Scientist: The target is a zinc finger CHC2-type domain-containing protein from Bacillota, possibly just one domain of it: MTDVFREVRERVSAQDAARHYGLTFDRRGWALCPFHADKHPSMSFHKGRFRCWVCDVGGDSIDLTARLLGLDAMGAVERLNADFALALPLHRKPTQAEAQQARRRLEVAGAHNAFEEWRSEFINRLNAAFREGHLLLLEDDLDMGRLTDGQAVAIRMHETFEHWSDALMFGTPEEQAQIFRERRAITKWIDKVLNP

The starting nanobody, numbered sequentially along the chain, is: QVQLVETGGGLVQAGGSLRLSCAASGNFDSDDPMGWFRQAPGKQRELVAAILSDGSAFYADSVKGRFTISRDNTKGSVYLQMNSLKPEDTAVYYCAADDFDDRRPRMTYWGRGTQVTVSS

A model of the two together, with the target as the first chain:
């Protein structure tokens, strides 16, 4: 039983793929990122994976090839198989068990990616609300007897915004899931500070 | 889980210097890349500097020549020496670390951030 995605990832590093497809490298082994207008090499390679530190794209050789050539994941595997002469059996019909496992991996990966996109964005919003409250509390003319609605919420919720951000950044999956379930209520508090 | 804790922020006059430190705890792989990001009010979070375990580094154009990133792989620590500070450098600075085993393209771990305020 051949997991062709695993075989390609293990046999072709992202750096190998980047060199093959013509990315420009400096003497440190960093590349100019082809996915944004890069002036200085911002794409690093480590443990067979790549990351651009400016546009925050990254992955393995399959991800790099797919993004470079505009292919889906299987198309990238097919291209790498051919270009690196891997001789993998790409068109074997999968067994029912293999097909079911592949569908489950895709479903889990898709849900995980969506949650992580939400988590990253929500952390940014919580941190913005926390910082706005902090800046309000530092104003020289702050009048505790005459707070705007936003100022009042910022003061009341300062530690709570910090807690929610910490739970999403450092918490267990269960703690993160609880914040996710409460996201609409939390958004109402965030909006009172950021969109008064 | 990995925790990142930033220290060293504060208020400083323009032209001054600050040194930020970030300590990683938990199951952090000291071989993974680390970096500093910052976010000013109303702006998107942006990279300041990144460093690999071999010491090679990348700097945003706005800080190149003024800031120096370094790391201590034995302690799991990363540092940002900030010289010739400008009011435009005012932001919350975040330490971040990647987990390459996690196959995702994003930094996996983030600190809460430390405020740096540069007065003119």

Colleague: All the structures and outcomes we discuss come from computation, and none from measurement.

Scientist: What happens with S to R at position 53 of the binder?

Colleague: That CDR2 serine only grazes the target's H46. The replacement is disfavored by the calculation, so the starting design remains the parent. The arginine finds no stable partner and the pose shifts, which suggests that a long, charged side chain has little to gain here.

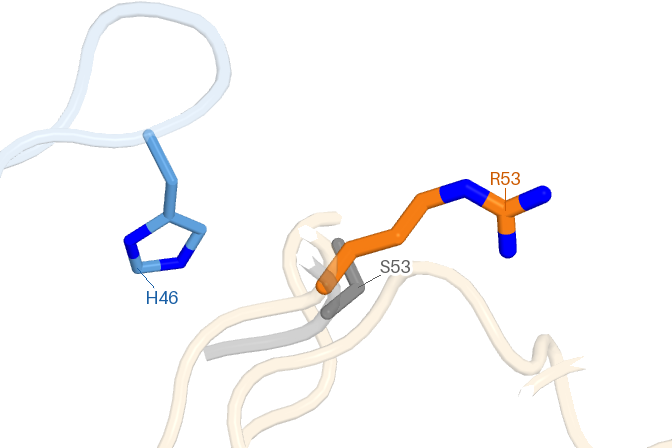
S to R at binder position 53 near target H46, with the old side chain gray, the new one orange and target residues blue. The close-ups each come from a single predicted structure, whose polar contacts are dashed; a bond that most other predictions lack is treated as absent in the text.

Scientist: And R to D at position 103, in CDR3?

Colleague: The arginine forms a salt bridge with the target's D60 and hydrogen-bonds through the backbone to R49, but it also rests against the like charges of R9 and R49. Predicted affinity is about unchanged, and the parent stays. The aspartate makes no lasting contact, so the lost attraction and the relieved repulsion may roughly cancel.

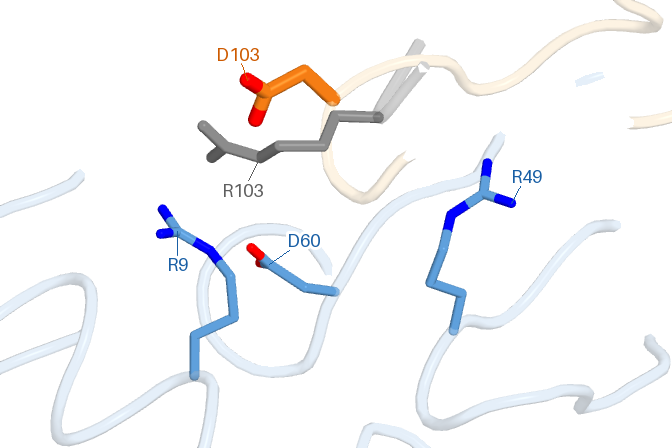
R to D at binder position 103, with target R9, R49 and D60.

Scientist: What about L to P at position 52?

Colleague: This CDR2 leucine lies against the target's W30 and S44. Predicted affinity decreases sharply, and the variant is dropped. It has no reliable pose to inspect, but proline would shorten the side chain's reach and constrain the backbone, either of which could disturb the fit at W30.

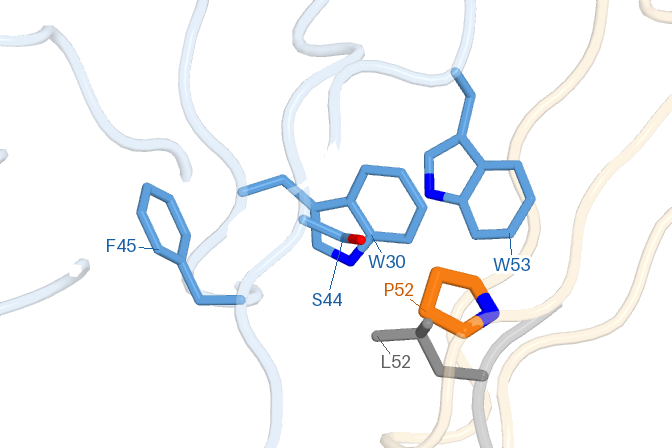
L to P at binder position 52, overlaid on the parent's pose, with target W30, S44, F45 and W53.

Scientist: How does F to H at position 58 fare?

Colleague: The phenylalanine, also in CDR2, sits among the target's W30, H40, P41, S42 and V54. Predicted affinity increases, and this variant becomes the parent. Histidine keeps the packing with W30, H40 and S42 and adds a hydrogen bond to the backbone of P41, while the binder's F37 now meets target W53. A ring that can both pack and hydrogen-bond probably suits this partly polar patch.

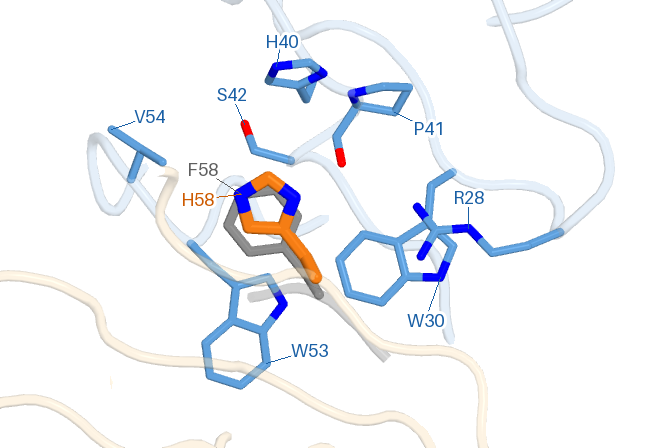
F to H at binder position 58, with target residues including W30, H40, P41, S42 and V54.

Scientist: Next door, what does A to L at position 57 do?

Colleague: The alanine makes a backbone hydrogen bond to the target's R28. The calculation strongly disfavors leucine, so alanine stays. No trustworthy pose emerges, and I can only suggest that the extra bulk keeps this stretch of CDR2 from settling against the target.

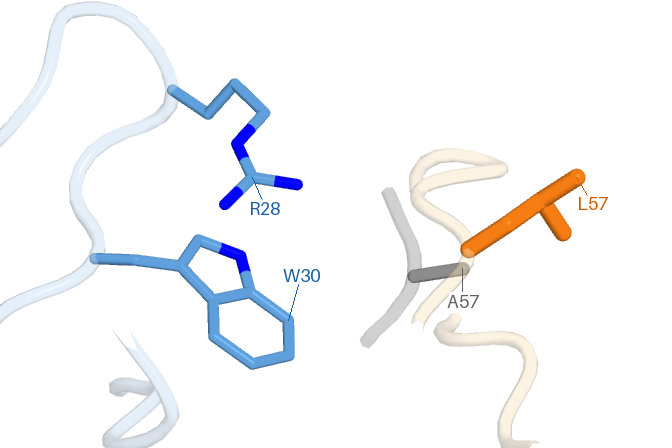
A to L at binder position 57, with target R28 and W30.

Scientist: In CDR1, what about D to N at position 29?

Colleague: The aspartate forms a salt bridge with the target's K47. Predicted affinity hardly moves, and the parent is kept. Asparagine only brushes K47, while some CDR3 contacts rearrange. That salt bridge seems dispensable, perhaps because water competes well for both charges.

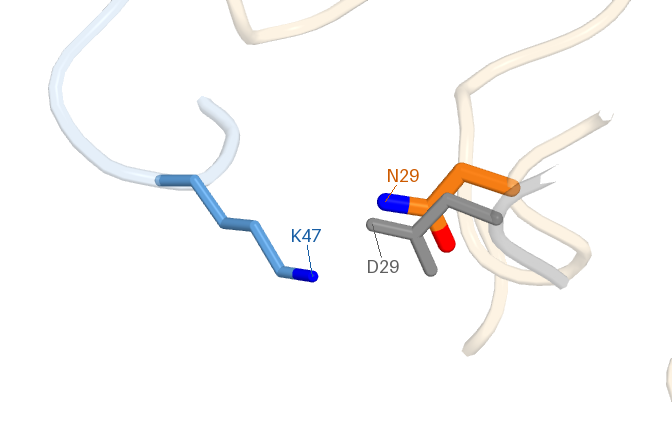
D to N at binder position 29, with target K47.

Scientist: Suppose we make it S to Y at position 56.

Colleague: In the parent, this CDR2 serine nestles against the target's R28 and W30 and hydrogen-bonds to W30. There is a large decrease in predicted affinity, and serine stays. The variant cannot be placed with confidence. Tyrosine does have a hydroxyl, but it sits at the far end of a big ring, probably out of position to stand in for serine's.

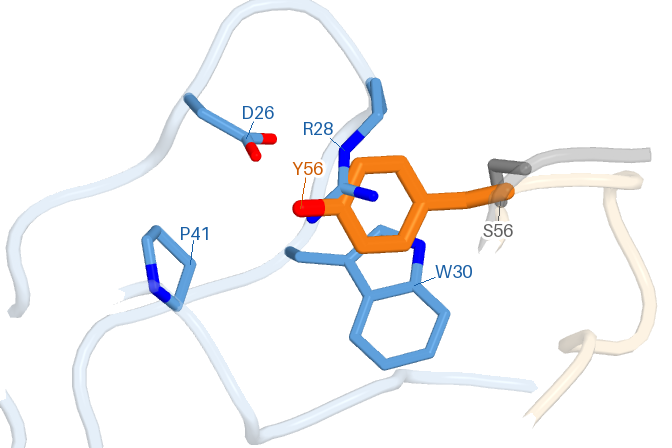
S to Y at binder position 56, overlaid on the parent's pose, with target D26, R28, W30 and P41.

Scientist: What does L to F at position 52 give?

Colleague: It replaces the leucine that touches target W30 and S44, and it is heavily disfavored by the calculation. Leucine is retained. As with proline, there is no dependable pose. Phenylalanine is hydrophobic too, so the site appears to care about shape as well as oiliness.

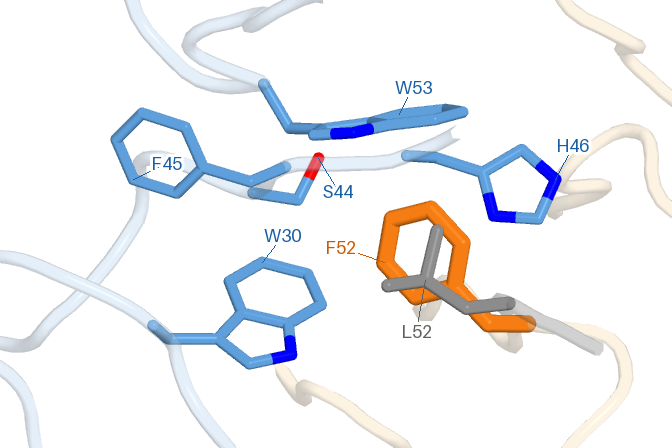
L to F at binder position 52, with target W30, S44, F45, H46 and W53.

Scientist: And R to Q at position 103?

Colleague: In the current parent's model, the arginine merely skims the target's N113. The calculation has no real preference, so the parent stands. Glutamine lies lightly against target R9, R49 and D60. With positive, negative and neutral residues all faring alike, this position seems to contribute little overall.

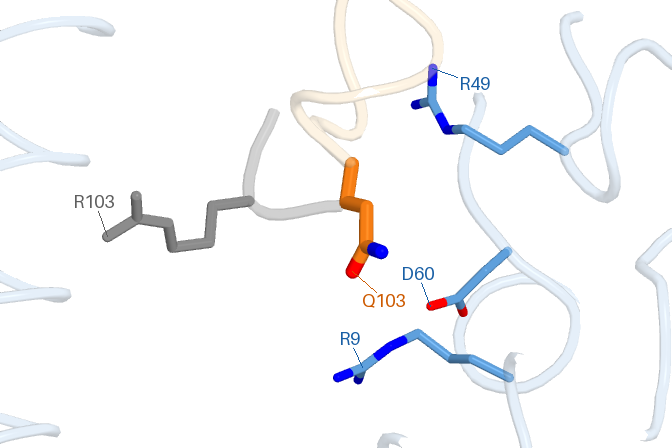
R to Q at binder position 103, with target R9, R49 and D60.

Scientist: How about S to M at position 56?

Colleague: That is the serine against target R28 and W30, hydrogen-bonded to the latter. Predicted affinity decreases steeply, and the variant is set aside without a credible pose. Methionine is flexible, but it is longer and has no hydroxyl, so flexibility apparently cannot make up for the loss of a small polar group.

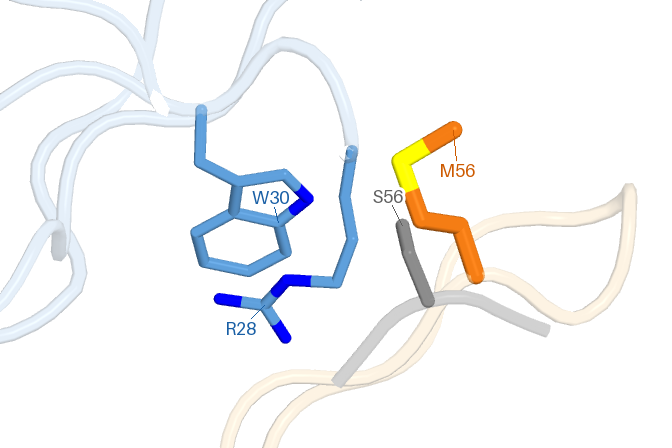
S to M at binder position 56, with target R28 and W30.

Scientist: In CDR3, what comes of D to Q at position 98?

Colleague: This aspartate forms a salt bridge with the target's R51. The replacement is strongly disfavored by the calculation, and aspartate stays. Glutamine still touches R51 and hydrogen-bonds to it, but the charge pairing is gone and the pose shifts. A short, negative side chain seems to matter here, though this replacement alters both length and charge. Compare position 29, where giving up a salt bridge makes little difference.

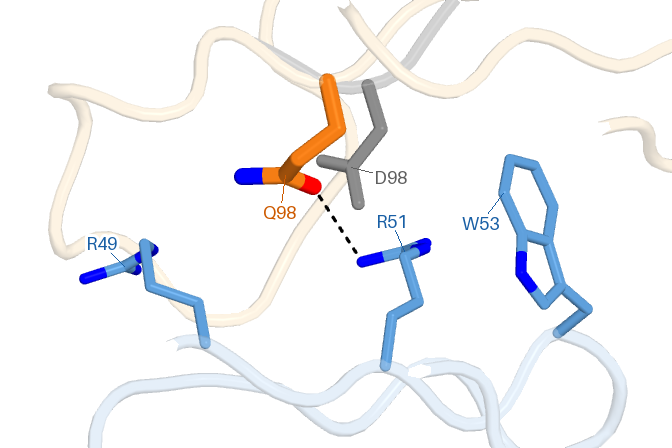
D to Q at binder position 98, with target R49, R51 and W53.

Scientist: What about L to Y at position 52?

Colleague: Again the starting point is leucine against target W30 and S44. Predicted affinity decreases by a wide margin, and the parent is unchanged. This pose is also too uncertain to read. Taken together, proline and both aromatic residues suggest a space that suits leucine's size and branching.

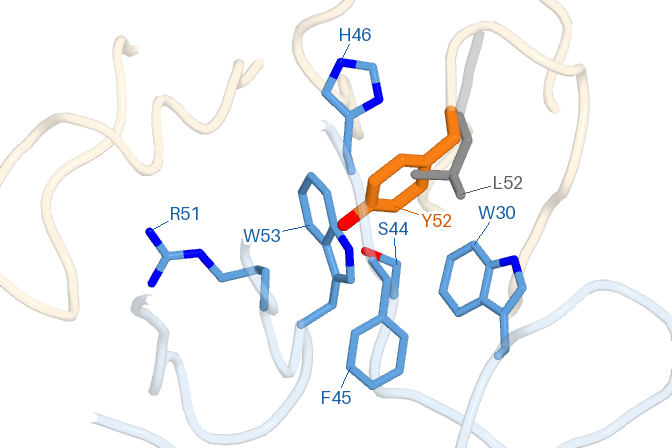
L to Y at binder position 52, overlaid on the parent's pose, with target residues including W30, S44 and W53.

Scientist: And D to R at position 102?

Colleague: This CDR3 aspartate has no consistent contact with the target. Reversing its charge leaves predicted affinity about where it is, so the replacement is not carried forward. The arginine just reaches the target's H112. The side chain probably faces mostly solvent, where either charge is comfortable.

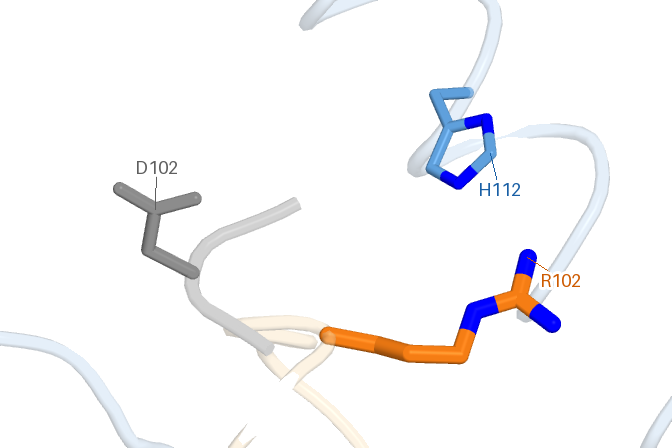
D to R at binder position 102, with target H112.

Scientist: What happens with F to P at position 100?

Colleague: In the parent, this CDR3 phenylalanine rests on the target's H46 and R49. Proline is favored by the calculation and joins H58 in the new parent. It packs against H46 and K47, and as the pose shifts, both it and the binder's D102 make backbone hydrogen bonds to R49. Proline may hold the loop in a shape that fits the target's strand. Some contacts elsewhere disappear, including the bond from binder R45 to target N124, so more contacts need not mean higher predicted affinity.

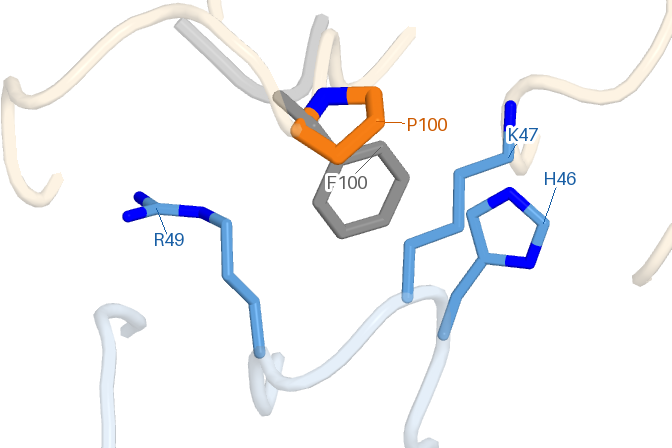
F to P at binder position 100, with target H46, K47 and R49.

Scientist: Further along CDR3, how does R to Y at position 106 do?

Colleague: The arginine hydrogen-bonds through the backbone to the target's R51. Predicted affinity is essentially level, and the parent is kept. The pose shifts, yet tyrosine makes the same bond. Because that contact uses the backbone, the side chain's identity probably matters little.

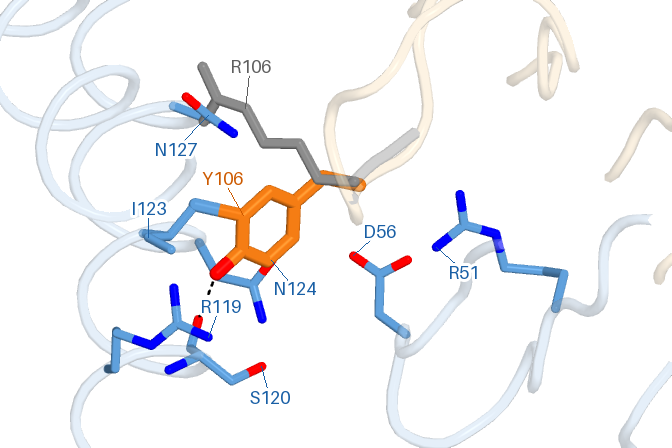
R to Y at binder position 106, with target residues including R51, D56, S120 and N124.

Scientist: What about S to E at position 56?

Colleague: The serine packs with target R28 and W30 and hydrogen-bonds to W30. The calculation disfavors glutamate by a large margin, so serine remains. Glutamate still touches R28, but it forms no salt bridge there and loses W30 altogether. Aromatic, flexible and acidic replacements all point to the same inference: the site prefers a small residue that can hydrogen-bond to W30 at close range.

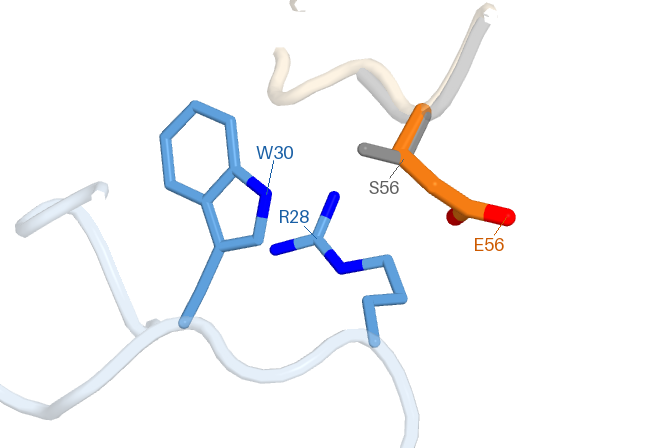
S to E at binder position 56, with target R28 and W30.

Scientist: And A to P at position 50?

Colleague: That alanine, at the start of CDR2, lies against the target's W53. Predicted affinity decreases greatly, and the variant is discarded. Proline touches both W53 and W30, but the binder's S56 loses its packing on W30, and its P105 loses a backbone bond to target R51. Proline lacks a backbone NH and may distort the strand leading into CDR2, unsettling contacts beyond its own.

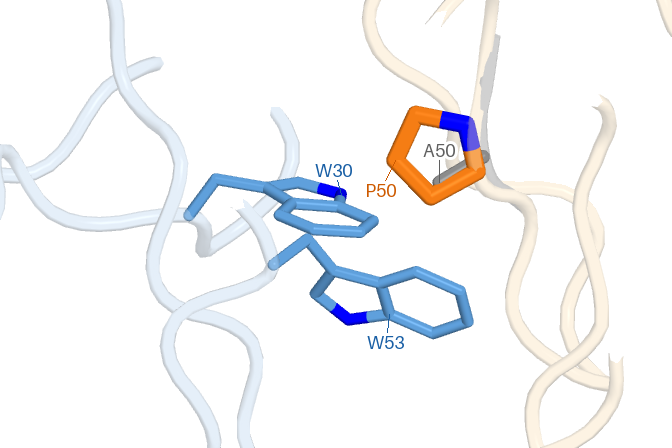
A to P at binder position 50, with target W30 and W53.

Scientist: What does M to I at position 107 do?

Colleague: The methionine, in CDR3, lies across the target's R51 and W53. With isoleucine, predicted affinity increases, and the replacement is carried forward. It keeps those contacts and adds packing and a backbone hydrogen bond with target D56. The pose shifts, bringing binder D98 against W53 and binder R106 against D56, though R106 gives up its bond to R51. A branched, less flexible side chain may steady the loop while still covering the tryptophan.

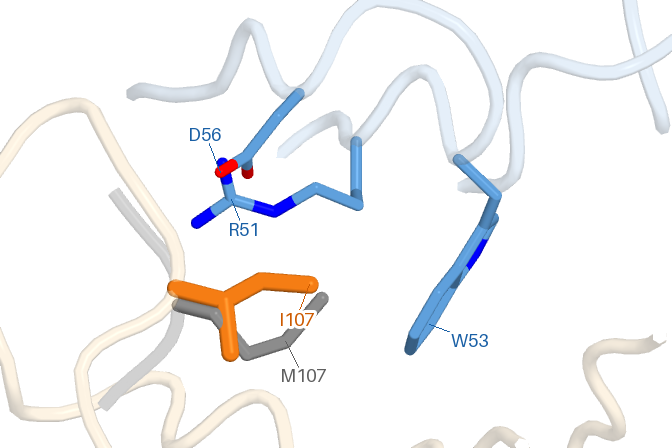
M to I at binder position 107, with target R51, W53 and D56.

Scientist: Which design comes out best overall?

Colleague: The one combining F to H at position 58, F to P at position 100 and M to I at position 107. Its predicted affinity is far higher than the starting design's, and its interface is modelled with confidence. Its sequence is: QVQLVETGGGLVQAGGSLRLSCAASGNFDSDDPMGWFRQAPGKQRELVAAILSDGSAHYADSVKGRFTISRDNTKGSVYLQMNSLKPEDTAVYYCAADDPDDRRPRITYWGRGTQVTVSS

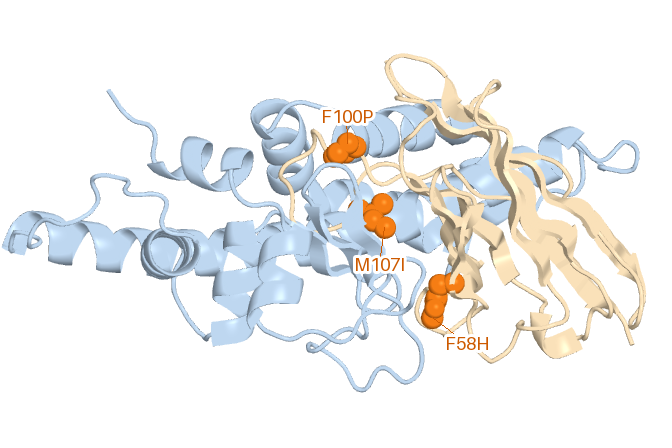
The final complex, with the target pale blue, the binder pale orange and the side chains that differ from the start as orange spheres.

Scientist: So what does this target want from a binder?

Colleague: The predictions favor a close fit around its W30, R51 and W53. Near W30, they favor a binder CDR2 with leucine at 52, a small hydrogen-bonding serine at 56, alanine at 57, and histidine at 58 to pack while bonding to the target's backbone. Around R51 and W53, they favor alanine at 50, aspartate at 98 for the salt bridge, and a branched hydrophobic residue at 107. Proline suits position 100, beside target H46 and K47.

Binder positions 29, 102, 103 and 106 tolerate the replacements tried, with no clear predicted gain. The calculations argue against proline at 50 or 52, aromatic rings at 52, arginine at 53, bulkier side chains at 56 or 57, and giving up the aspartate at 98.